Single-residue replacements in an antibody Fv designed against KhpA

The target is the bacterial RNA-binding protein KhpA: MEDLLKYILEQIASSPEKIKVERSDEEAATVFTINAKDEDKGKIIGKGGKNIKAIRDIVSIIARKENKRVFLKVE

The starting Fv, numbered sequentially along each chain, is: VH: EVKLVESEGGLVQPGSSMKFSCTASGFTFSKSLMAWVRQVPGKGLEWVANILDQGYDVDYLDSLKSRFIISRDNAKNILYLQMSSLKSEDTATYYCARDSLAGLFDYWGQGTTLTVSS VL: DIVMTQSQKFMSTSVGDRVSVTCKASQNVNKFLAWYQQKPGQSPKALIYSATKRQSGVPDRFTGSGSGTDFTLTINNVQSEDLAYFCQQSDEPPLTFGGGTKLEIK

Modelled complex:
Amino acid sequence: MEDLLKYILEQIASSPEKIKVERSDEEAATVFTINAKDEDKGKIIGKGGKNIKAIRDIVSIIARKENKRVFLKVE
Amino acid sequence: EVKLVESEGGLVQPGSSMKFSCTASGFTFSKSLMAWVRQVPGKGLEWVANILDQGYDVDYLDSLKSRFIISRDNAKNILYLQMSSLKSEDTATYYCARDSLAGLFDYWGQGTTLTVSS
Amino acid sequence: DIVMTQSQKFMSTSVGDRVSVTCKASQNVNKFLAWYQQKPGQSPKALIYSATKRQSGVPDRFTGSGSGTDFTLTINNVQSEDLAYFCQQSDEPPLTFGGGTKLEIK
């Protein structure tokens, strides 16, 4: 999960070396906190959240093996 | 103390629009997953929509996504539900709720009633 | 969509009794099941999450059990109020609720 998420984010970002992903396992969810340069946050989120929702949907397919809901936060 | 207070409900005609707000206090609203859940008379509870803390990622019940818009104002600690093209089946009590990430809506507002009737 | 079924809509009971409210999921939801209580004229109140874990402040007379598709809320020492109980799954969206079970106190 984390490797795929980080790979996708690095392909989007102008400064991939500044991408940091932190995983938090909650009782019924996995939350990934994404840190990026300000200019890359817009690319990751996309217009109307289109990009980040697509990324979450892909990661969530893999997360079904762990039976948890996935959420992505950009900070 | 966690507190969620929905705006006043009302009686509207089919085809109308309406917007509910929910004022939150007693927790860090800007870091919380929020939801609207409605209780339809005689049918029980139905999840309507949720919105992630930054407001960019939203999900809707498929049957409602063309007519309902969830949004939030983190500076004012307000959750919104914009409803358009209202139908009689939208008649319900609407609850503002916090999603705990433990698979539980752990705090609920007192509810606000929408009646859609000709 | 995962359908949550509470087959008994009403249950007659008396103060002090032990009652079991059942909930069945249309597919395996593992442990991702919550229970709520609703008093007349009030909003739902969280009781149980992860099938068996009591929410903070909930008395130990409420006990959740089960996993997979079959779940039970056991209520010991039933109180004097007419109350409704709902299950809800959180395994996958859309999050769905059971139709509810109302206790009728005789």
């Amino acid at each position: 999960m984390e490797d795929l998420l980080k790979y996708i984010l690095e392909q989007i970002a102008s400064s991939p070396e500044k991408i940091k992903v932190e995983r938090s396992d909650e009782e019924a969810a996995t939350v990934f906190t994404i840190n990026a340069k300000d200019e890359d946050k817009g690319k990751i989120i996309g217009k109307g959240g289109k990009n980040i929702k697509a990324i979450r949907d892909i990661v969530s397919i893999i997360a079904r093996k762990e039976n948890k809901r996935v959420f992505l936060k950009v900070e | 103390e966690v507190k969620l207070v929905e705006s006043e409900g009302g009686l509207v005609q089919p085809g109308s629009s309406m917007k509910f707000s929910c004022t939150a206090s007693g927790f860090t609203f800007s870091k919380s997953l929020m939801a609207w859940v409605r209780q339809v008379p005689g049918k029980g509870l139905e999840w309507v929509a949720n919105i992630l803390d930054q407001g960019y990622d939203v999900d809707y019940l498929d049957s409602l996504k063309s007519r309902f818009i969830i949004s939030r104002d983190n500076a004012k600690n307000i959750l919104y539900l914009q409803m358009s093209s209202l139908k009689s089946e939208d008649t319900a009590t609407y609850y503002c709720a916090r999603d705990s990430l433990a698979g539980l809506f752990d705090y609920w507002g007192q509810g606000t009633t929408l009646t859609v009737s000709s | 969509d995962i359908v949550m079924t509470q087959s008994q809509k009403f249950m007659s009971t008396s103060v002090g009794d032990r009652v079991s409210v059942t909930c069945k999921a249309s597919q395996n939801v593992n442990k991702f099941l919550a229970w709520y209580q609703q008093k007349p004229g009030q909003s739902p109140k969280a009781l149980i999450y992860s099938a068996t874990k009591r929410q903070s402040g909930v008395p130990d007379r409420f006990t959740g059990s089960g996993s997979g598709t079959d779940f039970t809320l056991t209520i010991n020492n039933v109180q004097s109020e007419d109350l409704a109980y709902f299950c809800q799954q959180s395994d996958e969206p859309p999050l769905t609720f059971g139709g509810g079970t109302k206790l009728e106190i005789k």

Nothing here is measured, and all structures and binding effects come from computational prediction.

The first candidate carries heavy Q54F in CDR-H2, where the glutamine only grazes target V74. Placed in the starting design, the replacement leaves predicted binding about where it was. The phenylalanine finds no stable partner, which may explain the result, although heavy D57 gains a hydrogen bond to the backbone of target L72. The starting design remains the running best.

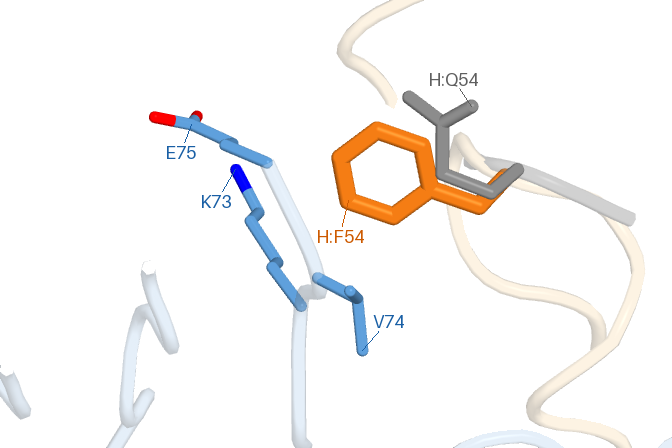
Heavy Q54F with target K73, V74 and E75, showing the old side chain in gray, the new one in orange and target residues in blue. Dashes in these pictures mark polar contacts in a single prediction; a bond that most other predictions lack is treated as absent in the text.

Heavy L33D puts a carboxylate in place of a CDR-H1 leucine that packs against target F71. This candidate gives a predicted affinity loss and is set aside. No reliable pose emerges, so its contacts cannot be described. A plausible cause is that aspartate removes nonpolar surface from the aromatic ring and is costly to bury beside it.

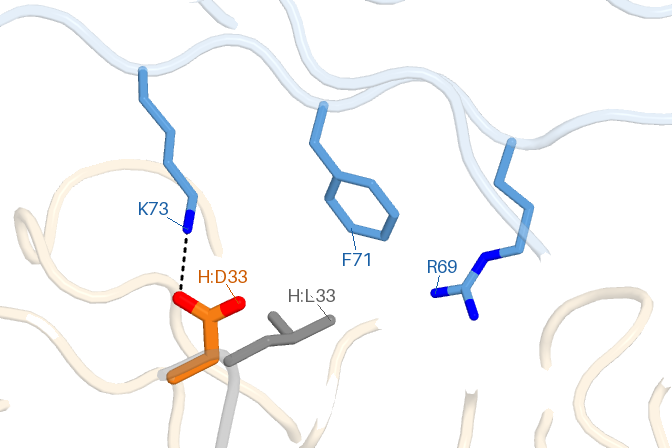
Heavy L33D with target R69, F71 and K73.

Light F32, in CDR-L1, rests against target A28 and N67. If light F32M is applied, binding is predicted to stay roughly flat, and the running best is unchanged. Methionine lies against target E27 and A28, and heavy Q54 gains a hydrogen bond to the backbone of target V74, while heavy A102, light N30 and light K53 lose packing. These gains and losses appear to offset one another.

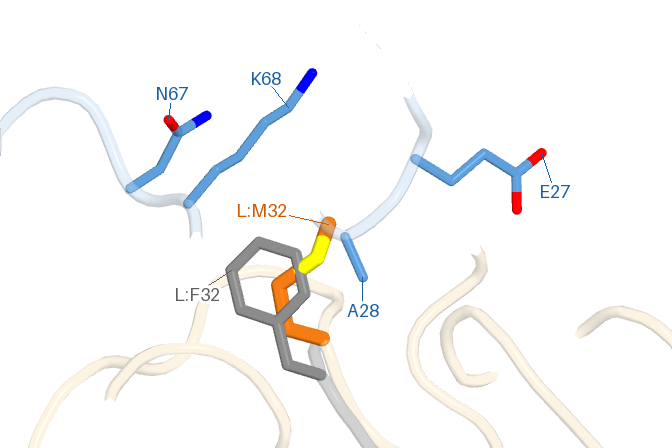
Light F32M with target E27, A28, N67 and K68.

Light N30Y replaces a CDR-L1 asparagine that both packs against and hydrogen-bonds to target N67. The replacement improves modelled binding and enters the running best. The tyrosine lies against R64 in a target helix, while light K31 takes over the contacts with target N67. Heavy D57 moves its packing from target R56 to K53, and heavy L101 and A102 lose contacts with target A28 and E27, respectively. The gain probably reflects the broad surface that an aromatic ring offers an arginine.

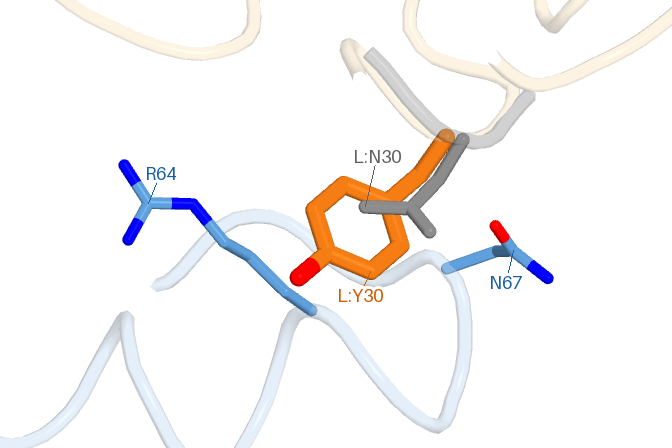
Light N30Y with target R64 and N67, the old binder overlaid on the new pose.

Light T52 sits in CDR-L2 without a persistent target contact. Adding light T52S is expected to make binding little different, and it is not retained. The serine is equally uninvolved, so removing a methyl group here probably changes nothing that the target encounters.

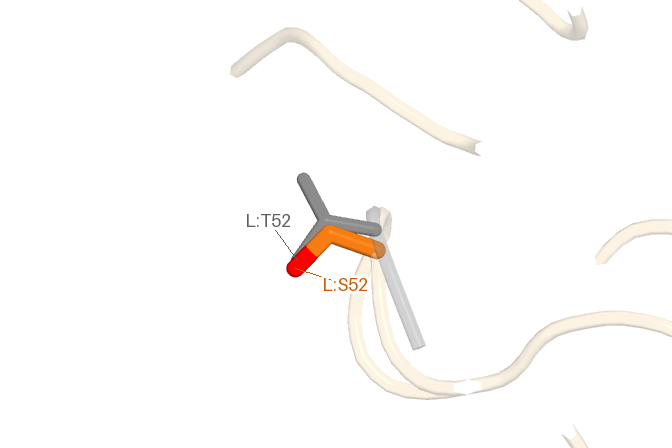
Light T52S, with no target residue near enough to draw.

Heavy G103Y introduces a large ring at a CDR-H3 glycine that lightly brushes target R69. Placed in the running best, it shifts predicted binding very unfavorably and is discarded. The complex can no longer be modelled with confidence. The position may lack room for a tyrosine, or the loop may need a backbone conformation that favors glycine.

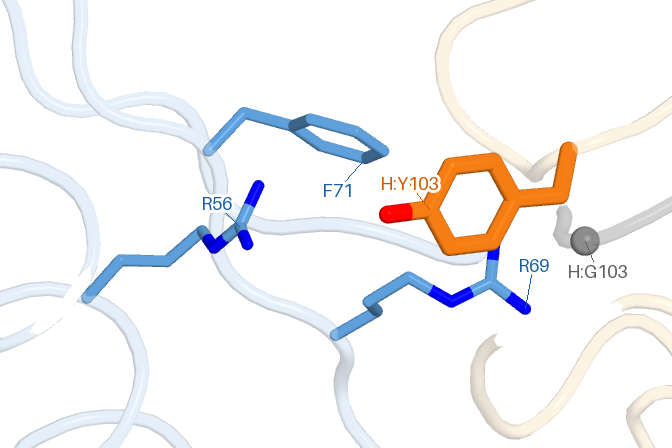
Heavy G103Y with target R56, R69 and F71.

Light K31Q changes the CDR-L1 lysine that now packs against target N67 and hydrogen-bonds to it through its own backbone. The candidate shows approximate parity in predicted affinity, so lysine stays. Glutamine keeps the packing without the hydrogen bond, and heavy D57 loses its packing against target K53. This suggests that a long polar side chain suffices here, with or without a positive charge.

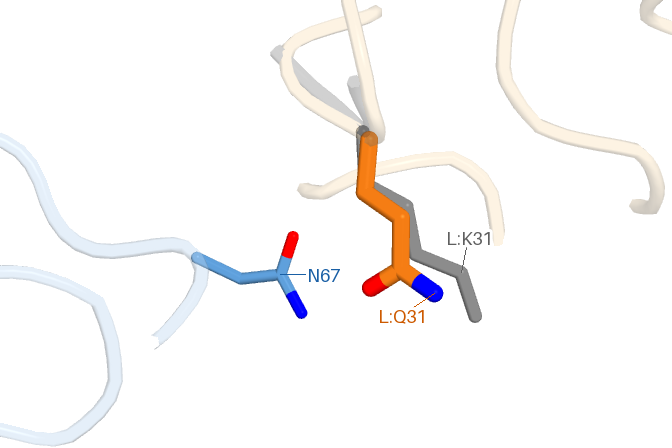
Light K31Q with target N67.

Heavy D59, in CDR-H2, forms salt bridges with the target's helical residues K53 and R56. If heavy D59M is applied, computed binding goes down, and the replacement is dropped. Methionine makes only marginal contact with target R56. A nonpolar side chain is probably a poor neighbor for these two positive charges.

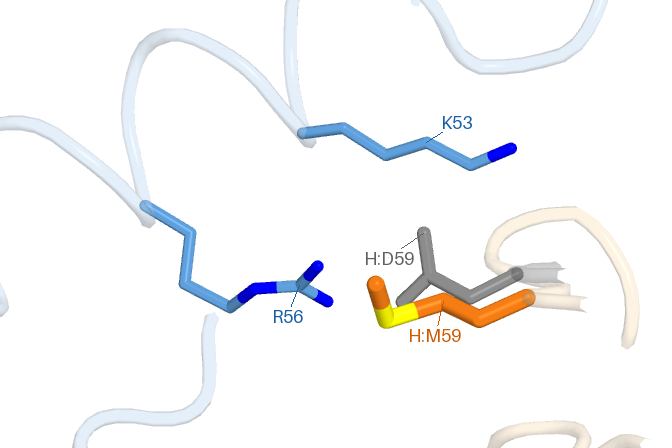
Heavy D59M with target K53 and R56.

Heavy D59Q exchanges the same salt-bridging aspartate for a neutral amide. It hardly moves predicted binding, and the running best keeps aspartate. Glutamine only skims target K53 and R56, and heavy D57 stops packing against target K53. Both replacements at this position remove the salt bridges, so that loss alone does not explain the methionine result; polarity seems to matter more than charge.

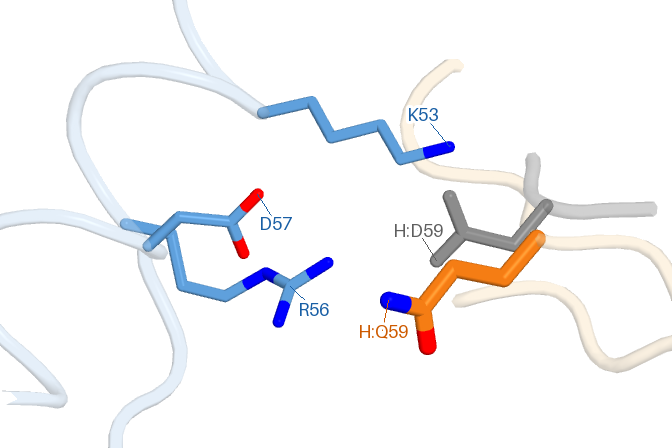
Heavy D59Q with the target's K53, R56 and D57.

Heavy G55 is a CDR-H2 glycine with no lasting contact with the target. Adding heavy G55E is predicted to make binding much tighter, and this candidate becomes the running best. The glutamate just reaches target G48 and G49, while heavy D57 loses its packing against target K53. These contacts do not explain so large a gain. Longer-range attraction to target K47 and K50, which flank those glycines, or a less flexible CDR-H2 might contribute.

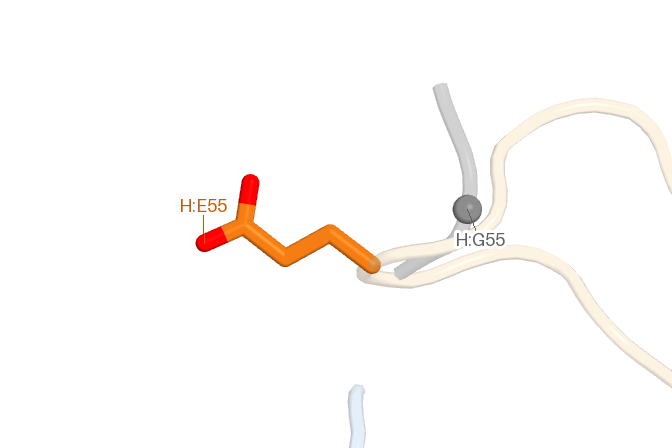
Heavy G55E, with no target residue within drawing distance.

Heavy D57N neutralizes a CDR-H2 aspartate that forms a salt bridge with target R56. In the running best, it shifts predicted binding favorably and is carried forward. The asparagine hydrogen-bonds to the backbone of L72 in a target strand. Heavy L101 gains packing against target E26 and light S90 against target R69, while heavy D59 loses its salt bridge to target K53. An amide can donate as well as accept hydrogen bonds, which may suit this stretch of backbone better than a carboxylate does.

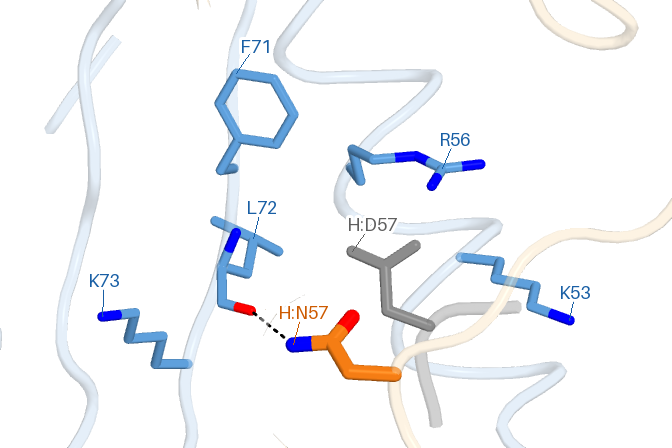
Heavy D57N with target K53, R56, F71, L72 and K73.

Light Y30E substitutes an acid for the tyrosine lying against target R64. The result is a predicted affinity loss, and tyrosine is kept. The pose shifts, and the glutamate makes only glancing contact with target K65 and E66. Light F32 leaves target R64 and K68 for A28, heavy L101 moves its backbone hydrogen bond from target R69 to A28, and heavy A102 regains target E27. The ring appears to hold CDR-L1 at the arginine in a way that an opposite charge does not.

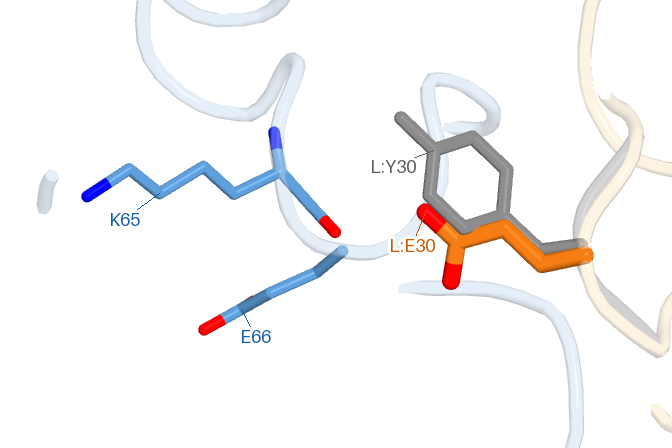
Light Y30E with target K65 and E66, the old binder overlaid on the new pose.

Heavy Y56, in CDR-H2, packs against target I45 and I52 and hydrogen-bonds to the backbone of target V74. If heavy Y56Q is applied, predicted binding falls, so the running best stands. Glutamine preserves the hydrogen bond but loses both isoleucines. Heavy N57 moves from target L72 to K73 and V74, and heavy D53 comes close to the like charge of target E75. The heavy V58 hydrogen bond to target K53 and the light E92 salt bridge to target R64 also disappear. The ring's hydrophobic packing probably steadies the wider interface.

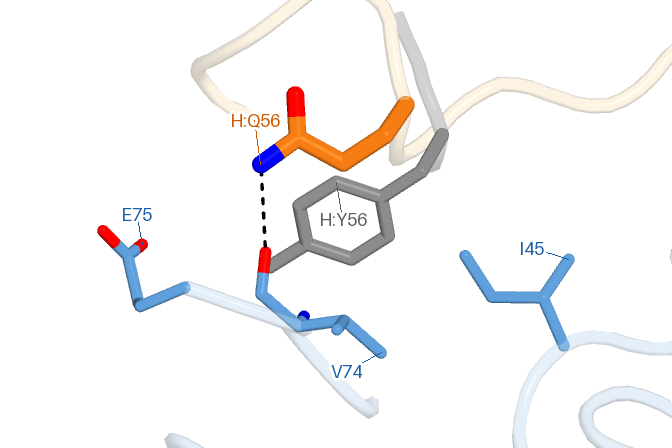
Heavy Y56Q with target I45, V74 and E75, the old binder overlaid on the new pose.

Light Y30W enlarges the ring that meets target R64. It leaves modelled binding essentially unmoved and is not adopted. Tryptophan packs against the same arginine. Since both rings fare better than asparagine or glutamate, an aromatic face appears to be the useful feature, with no particular need for the tyrosine hydroxyl.

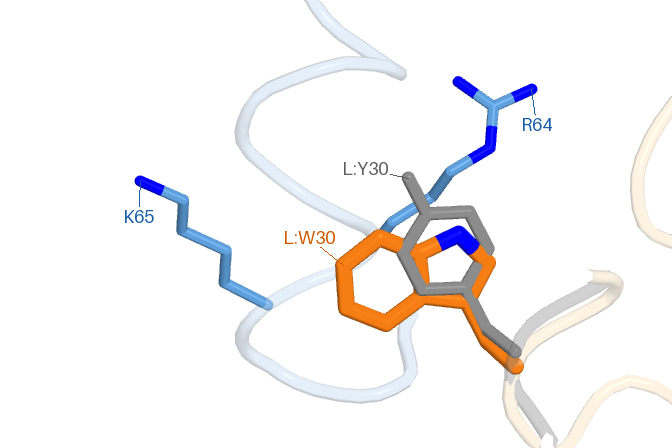
Light Y30W with target R64 and K65.

Light D91, in CDR-L3, forms a salt bridge with target R64. Adding light D91Y is expected to make little difference to binding, and aspartate remains. The tyrosine packs against that arginine and hydrogen-bonds to it through its own backbone, but light Y30 loses its packing there. One ring seems to take over from the other without net benefit.

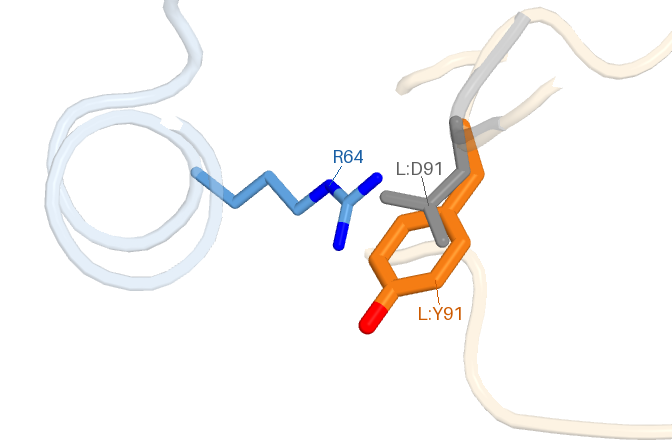
Light D91Y with target R64.

Light S50F replaces a small CDR-L2 residue that has only faint contact with target A28. Placed in the running best, it shifts computed binding unfavorably and is left out. The phenylalanine packs against target A28 and N67, but heavy L101 loses target E26 and light S90 loses target R69. The added bulk may keep neighboring loops from seating as closely.

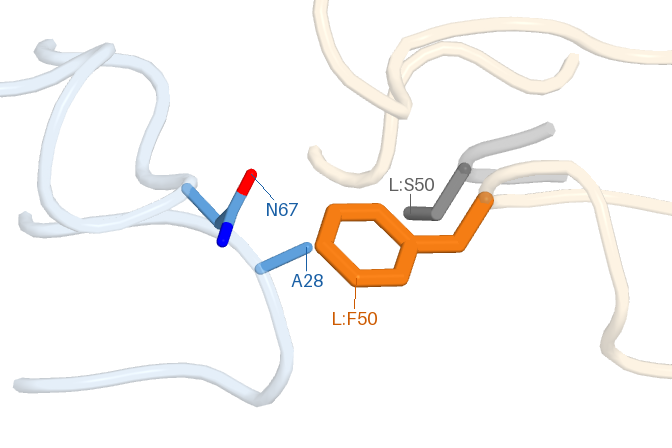
Light S50F with target A28 and N67.

The best design overall combines light N30Y, heavy G55E and heavy D57N. It is predicted to bind far better than the starting design, and its interface is modelled with confidence.

Its sequence is: VH: EVKLVESEGGLVQPGSSMKFSCTASGFTFSKSLMAWVRQVPGKGLEWVANILDQEYNVDYLDSLKSRFIISRDNAKNILYLQMSSLKSEDTATYYCARDSLAGLFDYWGQGTTLTVSS VL: DIVMTQSQKFMSTSVGDRVSVTCKASQNVYKFLAWYQQKPGQSPKALIYSATKRQSGVPDRFTGSGSGTDFTLTINNVQSEDLAYFCQQSDEPPLTFGGGTKLEIK

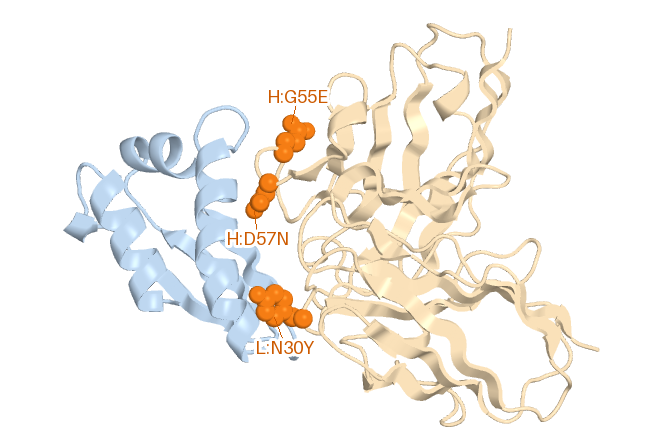
The final complex, with the target in pale blue, the binder in pale orange and side chains that differ from the start as orange spheres.

The predictions favor a binder that covers the target's hydrophobic side chains and surrounds them with polar contacts. Heavy L33, L52 and L101 supply nonpolar surface for target F71, and the ring of heavy Y56 covers target I45 and I52. Nearby, the preferred residues are an amide at heavy 57 for the target L72 backbone, a polar or acidic side chain at heavy 59 beside target R56, and glutamate at heavy 55, whose large benefit remains unexplained.

On the light chain, the predictions favor tyrosine or tryptophan at position 30 against target R64, with light K31 and F32 covering target N67. Salt bridges also join light D91 and E92 to target R64, light K53 to target E27, and heavy D99 to target R69. Of these four, only light D91 is varied, and tyrosine serves about as well there.

The changes to avoid are aspartate at heavy 33, methionine at heavy 59, loss of the ring at heavy 56 or light 30, and bulky rings in place of the small residues at heavy 103 and light 50.